Reshaping a nanobody against a BON domain protein

The target is a BON domain-containing protein from Phenylobacterium: MPELAIYPISDLRIRVEVQDRLRHTPGLDASDIEVKVDHCEVRLGGVVWSDADALRAVAVAVAVDGVKRVKNTLLVQAKRGGMGTGFLAP

The starting binder is a nanobody, numbered sequentially along its chain: QVQLVEYGGGSVQAGGYLRLSCVASGSKFRPNYMGWYRQAPGKERELVASISNGGQIIYADSVKGRFTISRDNAKNTVYLQMNSLKPEDTAVYYCAALILRDGFYVYWGQGTQVTVSS

Here is the predicted structure of the unmutated complex.
């Protein structure tokens, strides 16, 4: 391994690919997910609707070629508004 | 440094079973996430299963009900029990770990081949 970090893909390409794969992940609403990439570190911010969705977003980022680090700062909010409410969030 | 070594790959007939294991060495810290990913020829690497240090588990839809991820903290090992294997499960399977140090670092194993014949 070179003494410098290996960056086989530019940060812009990583960001675009992470964003694209998130948008095409079935059952995941990525519209409120923010993706930033710096020196092959993907930072995930914004909002998702469950712990499972947060973990799935992290897994998508990890799978992208060239990613060295993932920082998960996603906020998890309840999609259904709690127990027994009759209205679902969009 | 940190090394991940996968074991348990091989060839089986459709409907068969395999158990993969991944042993992490050289780490002073428990990984915050461990998981299995796979890559078939000409395809992008994709998630198979992941487990967080808090016990949250996810699976790819294509393996739900057939694959089970677990981890043994005493052995620094993660497992993937693969049941009811199908030809479309044929791929190189990679272990991955995210280790919290100064940020989450991603570490990969070298991969193990799984081949499922019809």
């Amino acid at each position: 391994m070179p003494e410098l970090a290996i960056y086989p893909i530019s940060d812009l390409r990583i960001r675009v690919e992470v964003q694209d794969r998130l948008r095409h992940t079935p059952g995941l609403d990525a519209s409120d997910i923010e993706v930033k990439v710096d020196h092959c570190e993907v930072r995930l911010g914004g909002v998702v609707w469950s712990d499972a969705d947060a973990l799935r977003a992290v897994a998508v980022a990890v799978a992208v070629d060239g990613v060295k680090r993932v920082k998960n700062t996603l906020l998890v909010q309840a999609k259904r508004g709690g127990m027994g409410t009759g209205f679902l969030a969009p | 440094q940190v090394q991940l070594v996968e074991y348990g790959g091989g060839s089986v007939q459709a409907g068969g079973y395999l158990r993969l294991s991944c042993v992490a060495s050289g780490s002073k810290f428990r990984p915050n996430y461990m998981g299995w990913y796979r890559q078939a020829p000409g395809k992008e690497r994709e998630l198979v299963a992941s487990i967080s240090n808090g016990g949250q588990i996810i699976y790819a839809d294509s393996v739900k009900g057939r694959f089970t991820i677990s981890r043994d903290n005493a052995k620094n090992t993660v497992y993937l029990q693969m049941n009811s294997l199908k030809p479309e499960d044929t791929a190189v399977y990679y272990c991955a770990a995210l280790i919290l140090r100064d940020g989450f670092y991603v570490y990969w194993g070298q991969g193990t081949q799984v081949t499922v014949s019809s």

The site combines a helix, which carries the target's Leu55, Ala59 and Val62, with a stretch running from Lys68 into a strand at Arg69 and Val70. The nanobody's CDR1, CDR2 and framework lie against the helix, while CDR3 pairs with that stretch, backbone to backbone.

All structures and outcomes here are a model's predictions, untested by experiment. Each candidate is made from, and compared with, the baseline: the best design so far.

What does Y59L do? The binder's Tyr59, in CDR2, hydrogen-bonds through its backbone to the target's Arg56.

Prediction: The change is harmless, and the baseline stays. Leu59 only grazes Arg56, and the binder's Val106 loses its packing on the target's Lys68. The tyrosine ring seems to contribute little.

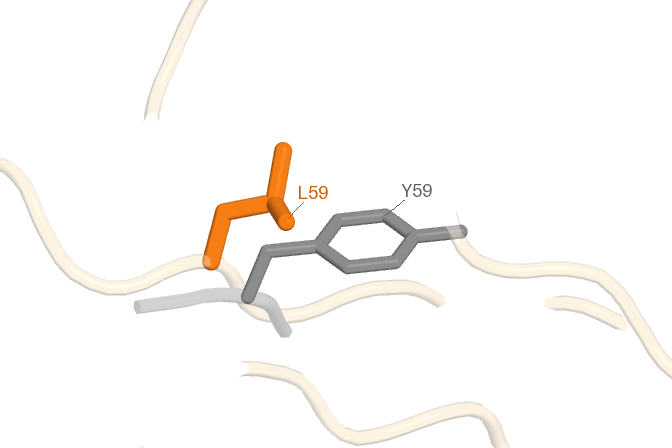
Y59L, with the old side chain gray and the new one orange; target residues, blue in these close-ups, are too distant to appear here. Here and below, any dashes link polar atoms that lie close in one sampled model; the text counts only contacts that most of the models share.

How does V106D fare? Val106, in CDR3, packs against the target's Val62 and Lys68 and shares a backbone hydrogen bond with Lys68.

Prediction: The calculation strongly disfavors it and finds no reliable pose. Despite the nearby lysine, a charged group is probably costly against the nonpolar Val62.

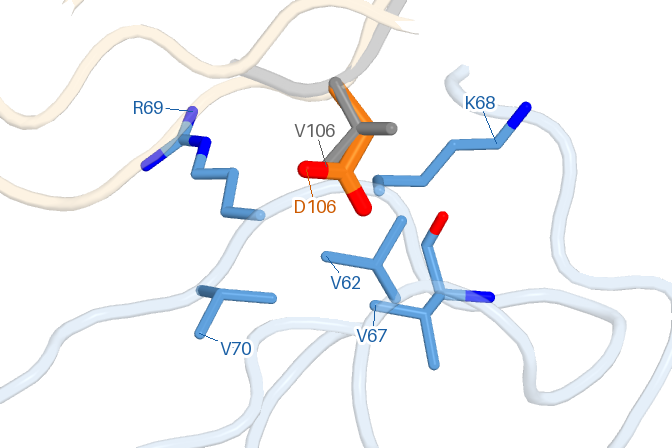
V106D laid onto the baseline's pose, near the target's Val62, Lys68 and Arg69.

What about V106F, which puts an aromatic ring in place of the same valine between the target's Val62 and Lys68?

Prediction: This candidate is far less likely to bind, by the model, and has no dependable pose. Being hydrophobic is evidently not enough. Both results suggest a tight space suited to valine, whose branched shape also favors a strand-like backbone.

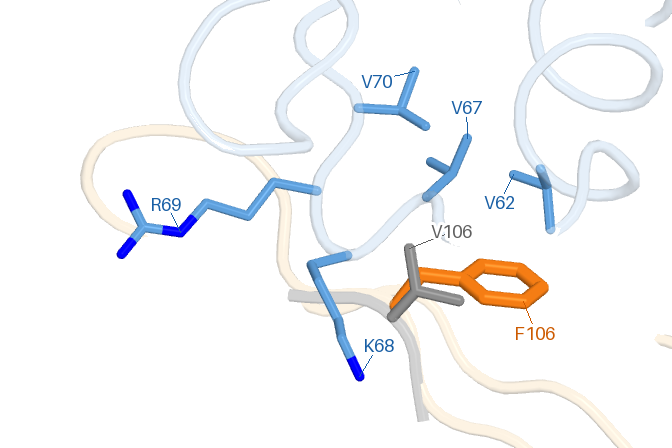
V106F superposed on the baseline's pose, with the target's Val62, Lys68 and Val70.

What happens with L98W? Leu98, in CDR3, rests on the target's Val62.

Prediction: The change is harmful, and the model cannot place the nanobody with confidence. Tryptophan may be too bulky to fit against the helix.

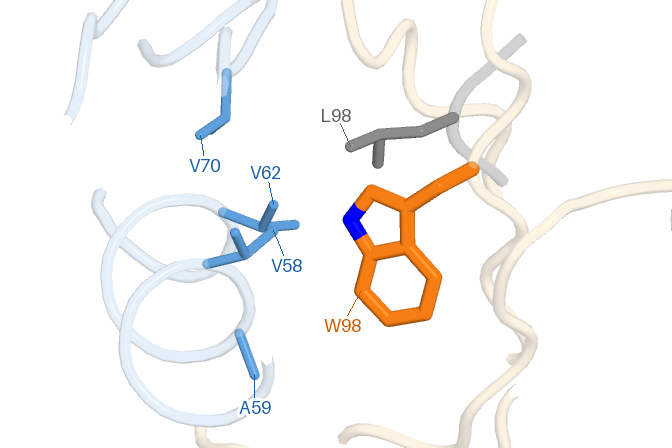
L98W among the target's Val58, Ala59, Val62 and Val70.

And L98A, which trims the leucine on the target's Val62 to a methyl group?

Prediction: The modelled interface deteriorates sharply, with no settled pose. Alanine probably leaves a gap over the nonpolar surface that leucine covers.

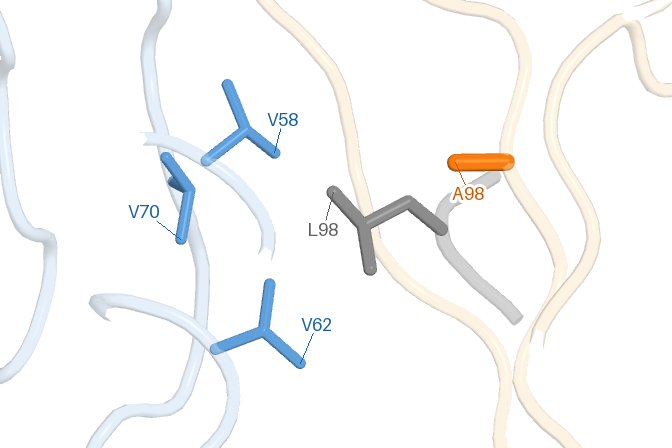
L98A beside the target's Val58, Val62 and Val70.

What does F104W bring? Phe104, in CDR3, packs on the target's Val70 and pairs with its backbone.

Prediction: The calculation is indifferent, so the baseline stands. Trp104 keeps both contacts and reaches the target's Val58, while the binder's Asp102 gains a salt bridge to the target's Arg69. However, the binder's Val106 lets go of Lys68, and its Tyr37 of Val62. Gains and losses may cancel.

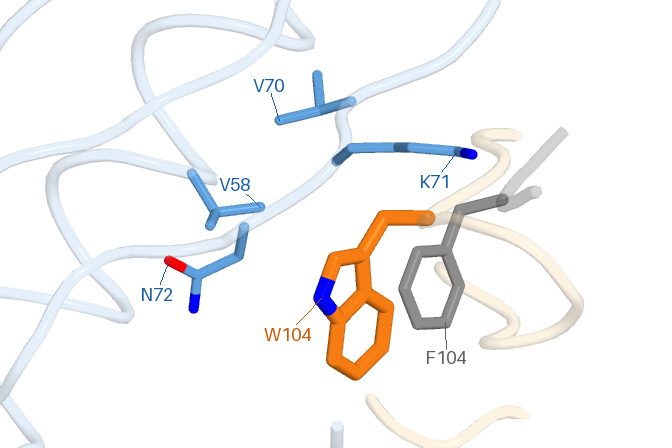
F104W with the target's Val58, Val70, Lys71 and Asn72.

How about F104K, trading the ring on the target's Val70 for a flexible, charged chain?

Prediction: The change is helpful and becomes the baseline. Lys104 keeps the backbone bond to Val70 but not the packing. The binder's Leu98 now touches Val70 and its Tyr33 reaches the target's Val58, although its Arg45 and Tyr59 lose backbone bonds to the target's Arg21 and Arg56. Position 104 may matter mainly for its backbone, with neighbors able to cover the nonpolar surface.

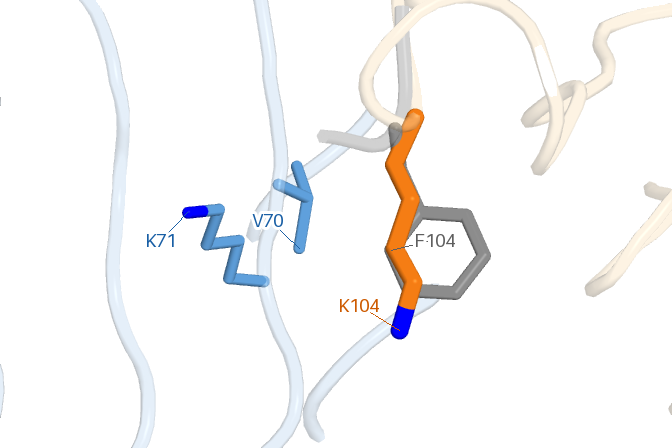
F104K next to the target's Val70 and Lys71.

What comes of I57L? Ile57, in CDR2, only brushes the target's Leu55.

Prediction: The calculation disfavors this heavily and offers no trustworthy pose. So faint a contact does not explain the result; isoleucine may help support the shape of CDR2.

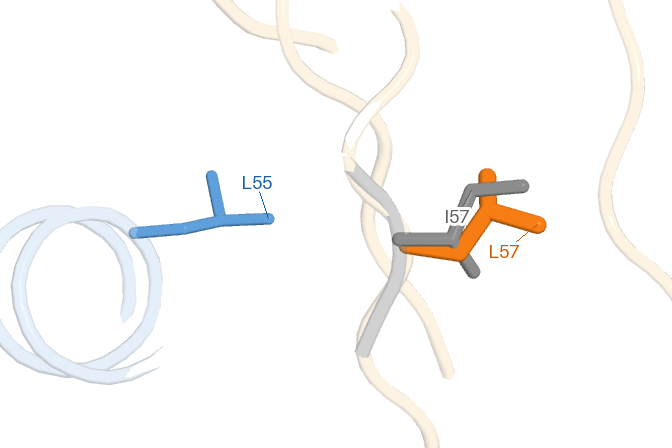
I57L near the target's Leu55.

How does K28T/N32T/I58V/K104Y compare? Lys28 and Asn32, in CDR1, have no lasting target contact. Ile58, in CDR2, lies on the target's Ala52, Leu55 and Arg56, and Lys104 pairs with the backbone of its Val70.

Prediction: The modelled interface improves, and all four changes carry forward. Neither threonine engages the target, and Val58 in the binder keeps the isoleucine's partners. Tyr104 retains the backbone bond and adds packing on the target's Val70 and Lys71. That packing may help, but no single change can be credited.

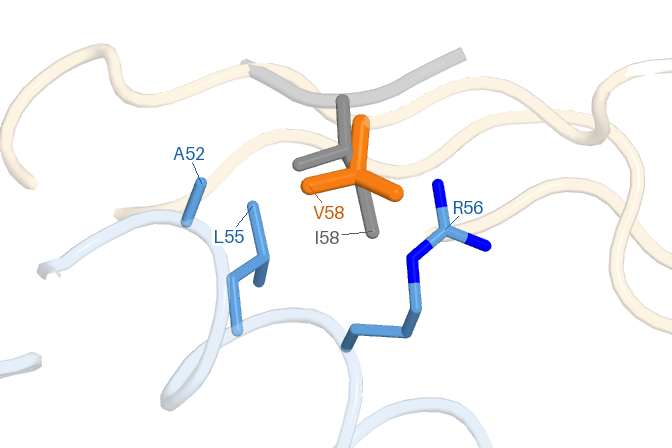
I58V, one of this candidate's changes, against the target's Ala52, Leu55 and Arg56.

What is the effect of G103T? Gly103, in CDR3, makes only glancing contact with the target's Glu41 and Arg69.

Prediction: The calculation favors it, making this the baseline. Thr103 hydrogen-bonds to Glu41 and packs on Arg69, though the binder's Tyr104 slips off the target's Lys71. Threonine seems well matched here, offering a hydroxyl to the acid and a methyl to the arginine's stalk. It may also stiffen the loop.

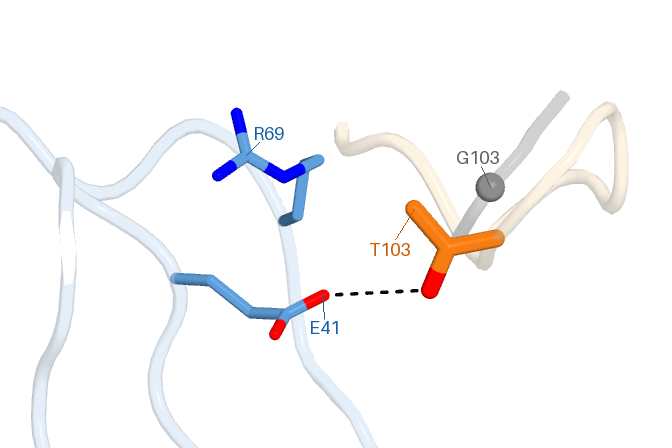
G103T by the target's Glu41 and Arg69.

Where does L98T lead? Leu98 now lies against both Val62 and Val70 of the target.

Prediction: The change is very harmful, leaving no convincing pose. Threonine is shorter and more polar, probably a poor cover for these valines.

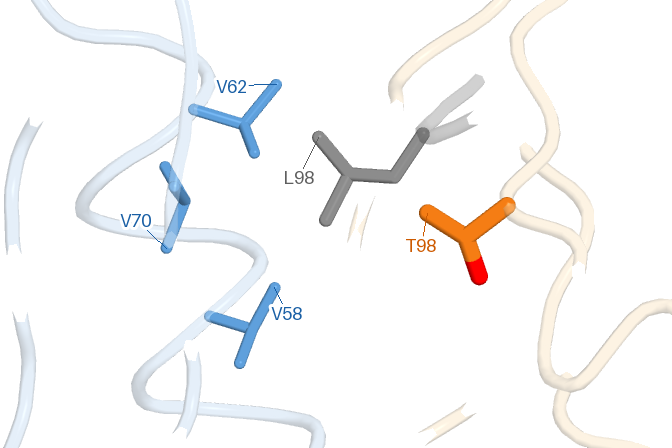
L98T facing the target's Val58, Val62 and Val70.

What follows from Y105G? Tyr105, in CDR3, lies along the target's Arg69.

Prediction: By the model, binding becomes much less likely. Gly105 scarcely meets the target's Lys68 and Arg69, and the binder's Thr103 switches its hydrogen bond from Glu41 to Arg69. Glycine removes the packing surface and probably loosens the paired backbone too.

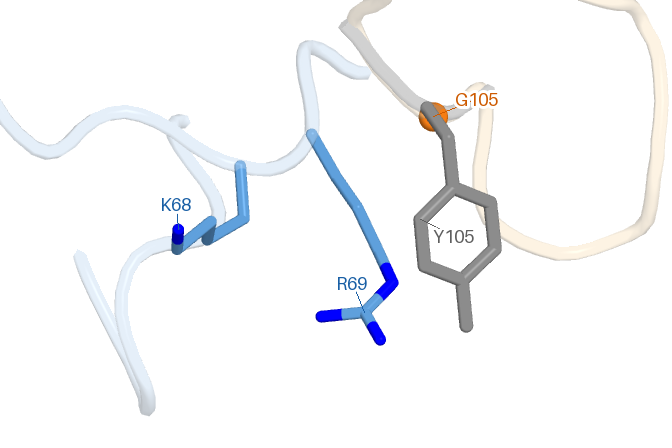
Y105G alongside the target's Lys68 and Arg69.

What does T103I do? Thr103 hydrogen-bonds to the target's Glu41 and leans on its Arg69.

Prediction: The modelled interface deteriorates badly. Ile103 packs on both residues but has no hydroxyl, so it likely crowds the glutamate without giving it a partner. Together with the glycine result, this points to the value of the hydrogen bond.

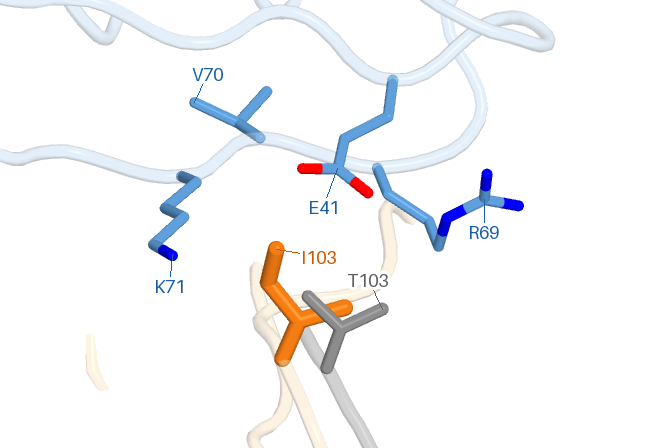
T103I with the target's Glu41, Arg69, Val70 and Lys71.

How does Q56I turn out? Gln56, in CDR2, sits on the target's Asp51, Ala52 and Leu55.

Prediction: The change is helpful and joins the baseline. Ile56 touches the same residues, so the gain probably lies in the kind of contact: a hydrocarbon side chain suits alanine and leucine better than a polar amide does.

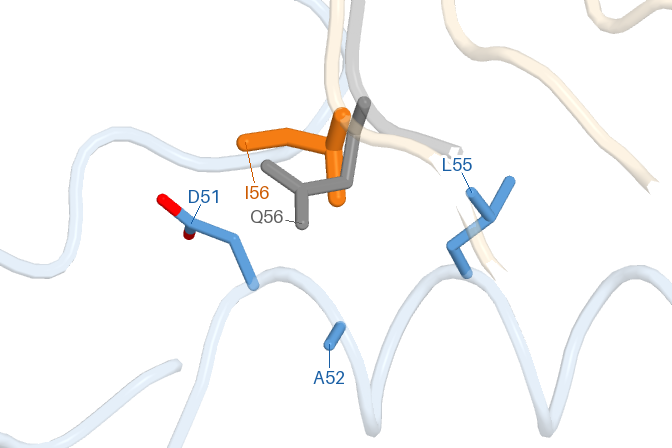
Q56I over the target's Asp51, Ala52 and Leu55.

What about Y33I? Tyr33, in CDR1, spreads across the target's Leu55, Val58, Ala59 and Val62.

Prediction: This candidate is more likely to bind, by the model, and takes over as the baseline. Ile33 touches only Leu55, but the framework gains: Tyr37 packs on the target's Ala59, and Arg45 hydrogen-bonds to the target's Arg21 and the backbone of its Ala63. The binder's Ser50, Leu98 and Trp108 lose packing on Leu55, Val70 and Ala63, respectively. A smaller residue may let the nanobody seat itself better on the helix.

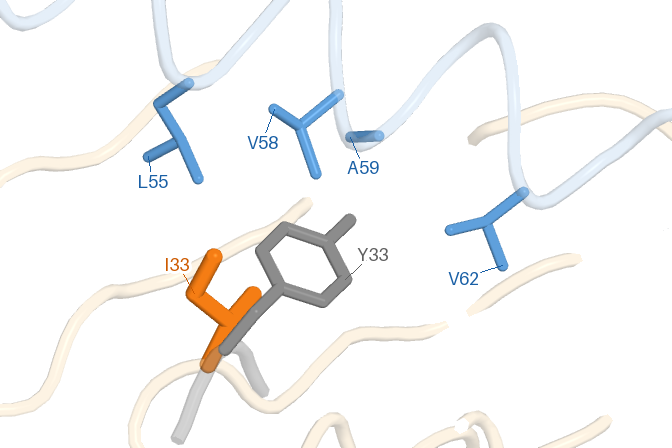
Y33I against the target's Leu55, Val58, Ala59 and Val62.

What happens with I33V/I56L/I57T/Y59L? Ile33 packs on the target's Leu55, and Ile56 on its Asp51, Ala52 and Leu55. Ile57 skims Leu55, while Tyr59 bonds through its backbone to the target's Arg56.

Prediction: The set is harmless but no advance, and is not kept. All those contacts persist, and Leu56 also reaches the target's Phe87. Threonine is tolerated at 57 in this company, where leucine alone was not, perhaps because it branches next to the backbone as isoleucine does.

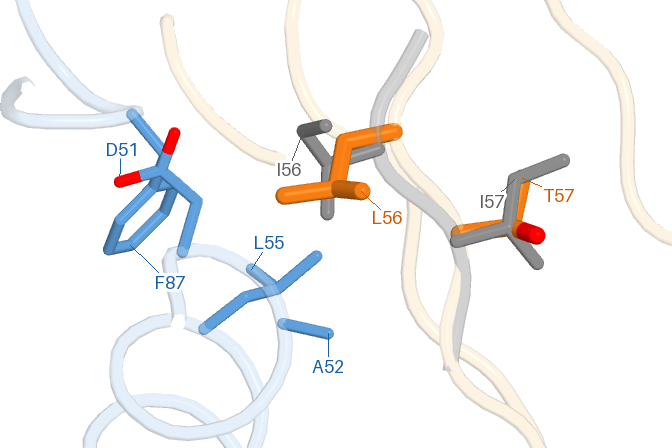
I56L and I57T, with the target's Asp51, Ala52, Leu55 and Phe87.

How does S52T/I56A/T103I/Y105L fare? In CDR2, Ser52 hardly reaches the target's Leu55, and Ile56 covers its Asp51, Ala52 and Leu55. In CDR3, Thr103 packs on the target's Glu41 and Arg69 and hydrogen-bonds to Glu41 and the backbone of Val70 and Lys71. Tyr105 rests on Arg69.

Prediction: The calculation disfavors the combination. Thr52 gains packing on Leu55 and Leu105 still meets Arg69, but Ala56 nearly loses touch with the helix, and Ile103 keeps only packing. T103I, already harmful alone in the model, is a likely contributor; the others cannot be judged separately.

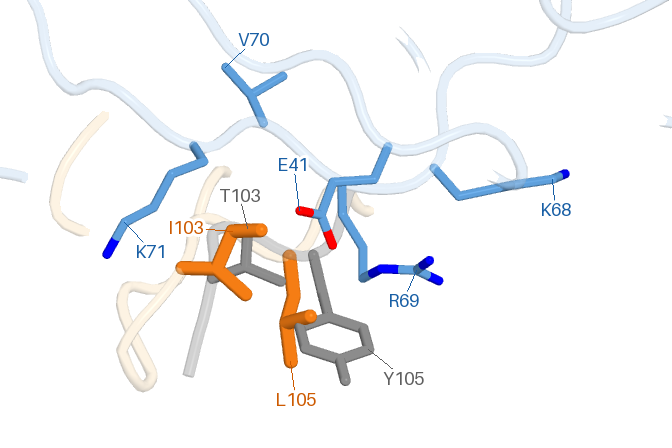
T103I and Y105L near the target's Glu41, Lys68, Arg69, Val70 and Lys71.

What does L98I do, moving the branch point of the leucine that packs on the target's Val62?

Prediction: The change is harmful. Ile98 still meets Val62, but the binder's Arg45 loses its bond to the target's Ala63, and its Thr103 no longer packs on Glu41. Leucine's shape, as well as its size and greasiness, appears to matter.

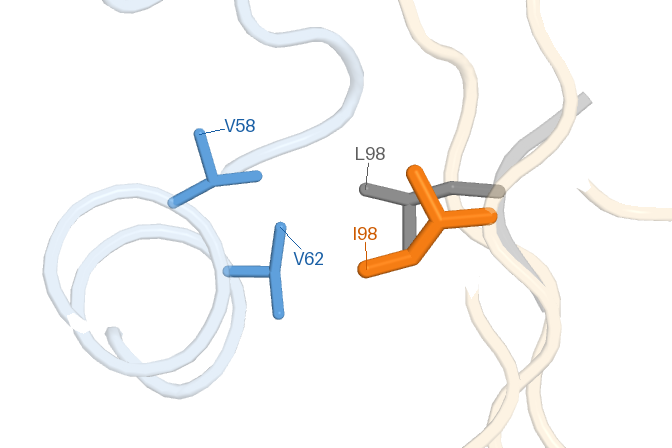
L98I beside the target's Val58 and Val62.

The best design overall is the baseline reached with Y33I. It carries K28T/N32T/Y33I/Q56I/I58V/G103T/F104Y, has a confidently modelled interface, and is predicted to be far more likely to bind than the start: QVQLVEYGGGSVQAGGYLRLSCVASGSTFRPTIMGWYRQAPGKERELVASISNGGIIVYADSVKGRFTISRDNAKNTVYLQMNSLKPEDTAVYYCAALILRDTYYVYWGQGTQVTVSS

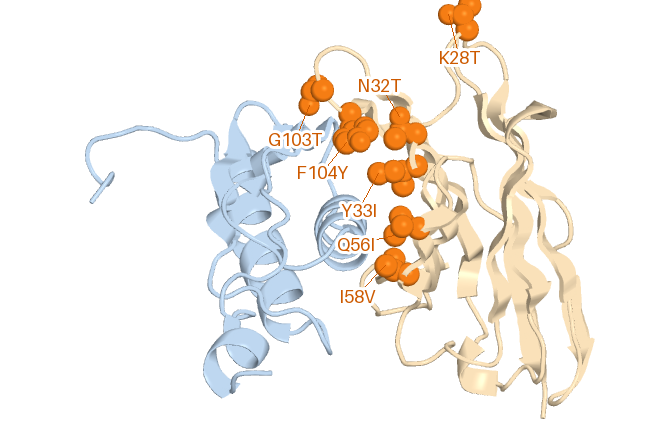
The final complex, target pale blue and binder pale orange, with side chains that differ from the start as orange spheres.

What does this target want? On the helix, the predictions favor moderately sized nonpolar side chains. Isoleucines at binder positions 33 and 56, with valine at 58, surround the target's Leu55. The binder's Leu98 and Val106 cover the target's Val62, backed by framework residues Tyr37 and Trp108. Leu98 is preferred to every larger, smaller or differently branched replacement tried, and Val106 to both a charge and a ring.

Along the strand, the predictions favor backbone pairing from binder positions 104 and 106, a threonine at 103 to hydrogen-bond with the target's Glu41, and a substantial side chain such as tyrosine at 105 against its Arg69. Positions 59 and 104, which bond through their backbones, are more forgiving. The changes to avoid, by the model, are isoleucine at 103, glycine at 105 and leucine at 57, a position that seems to matter even though it scarcely meets the target.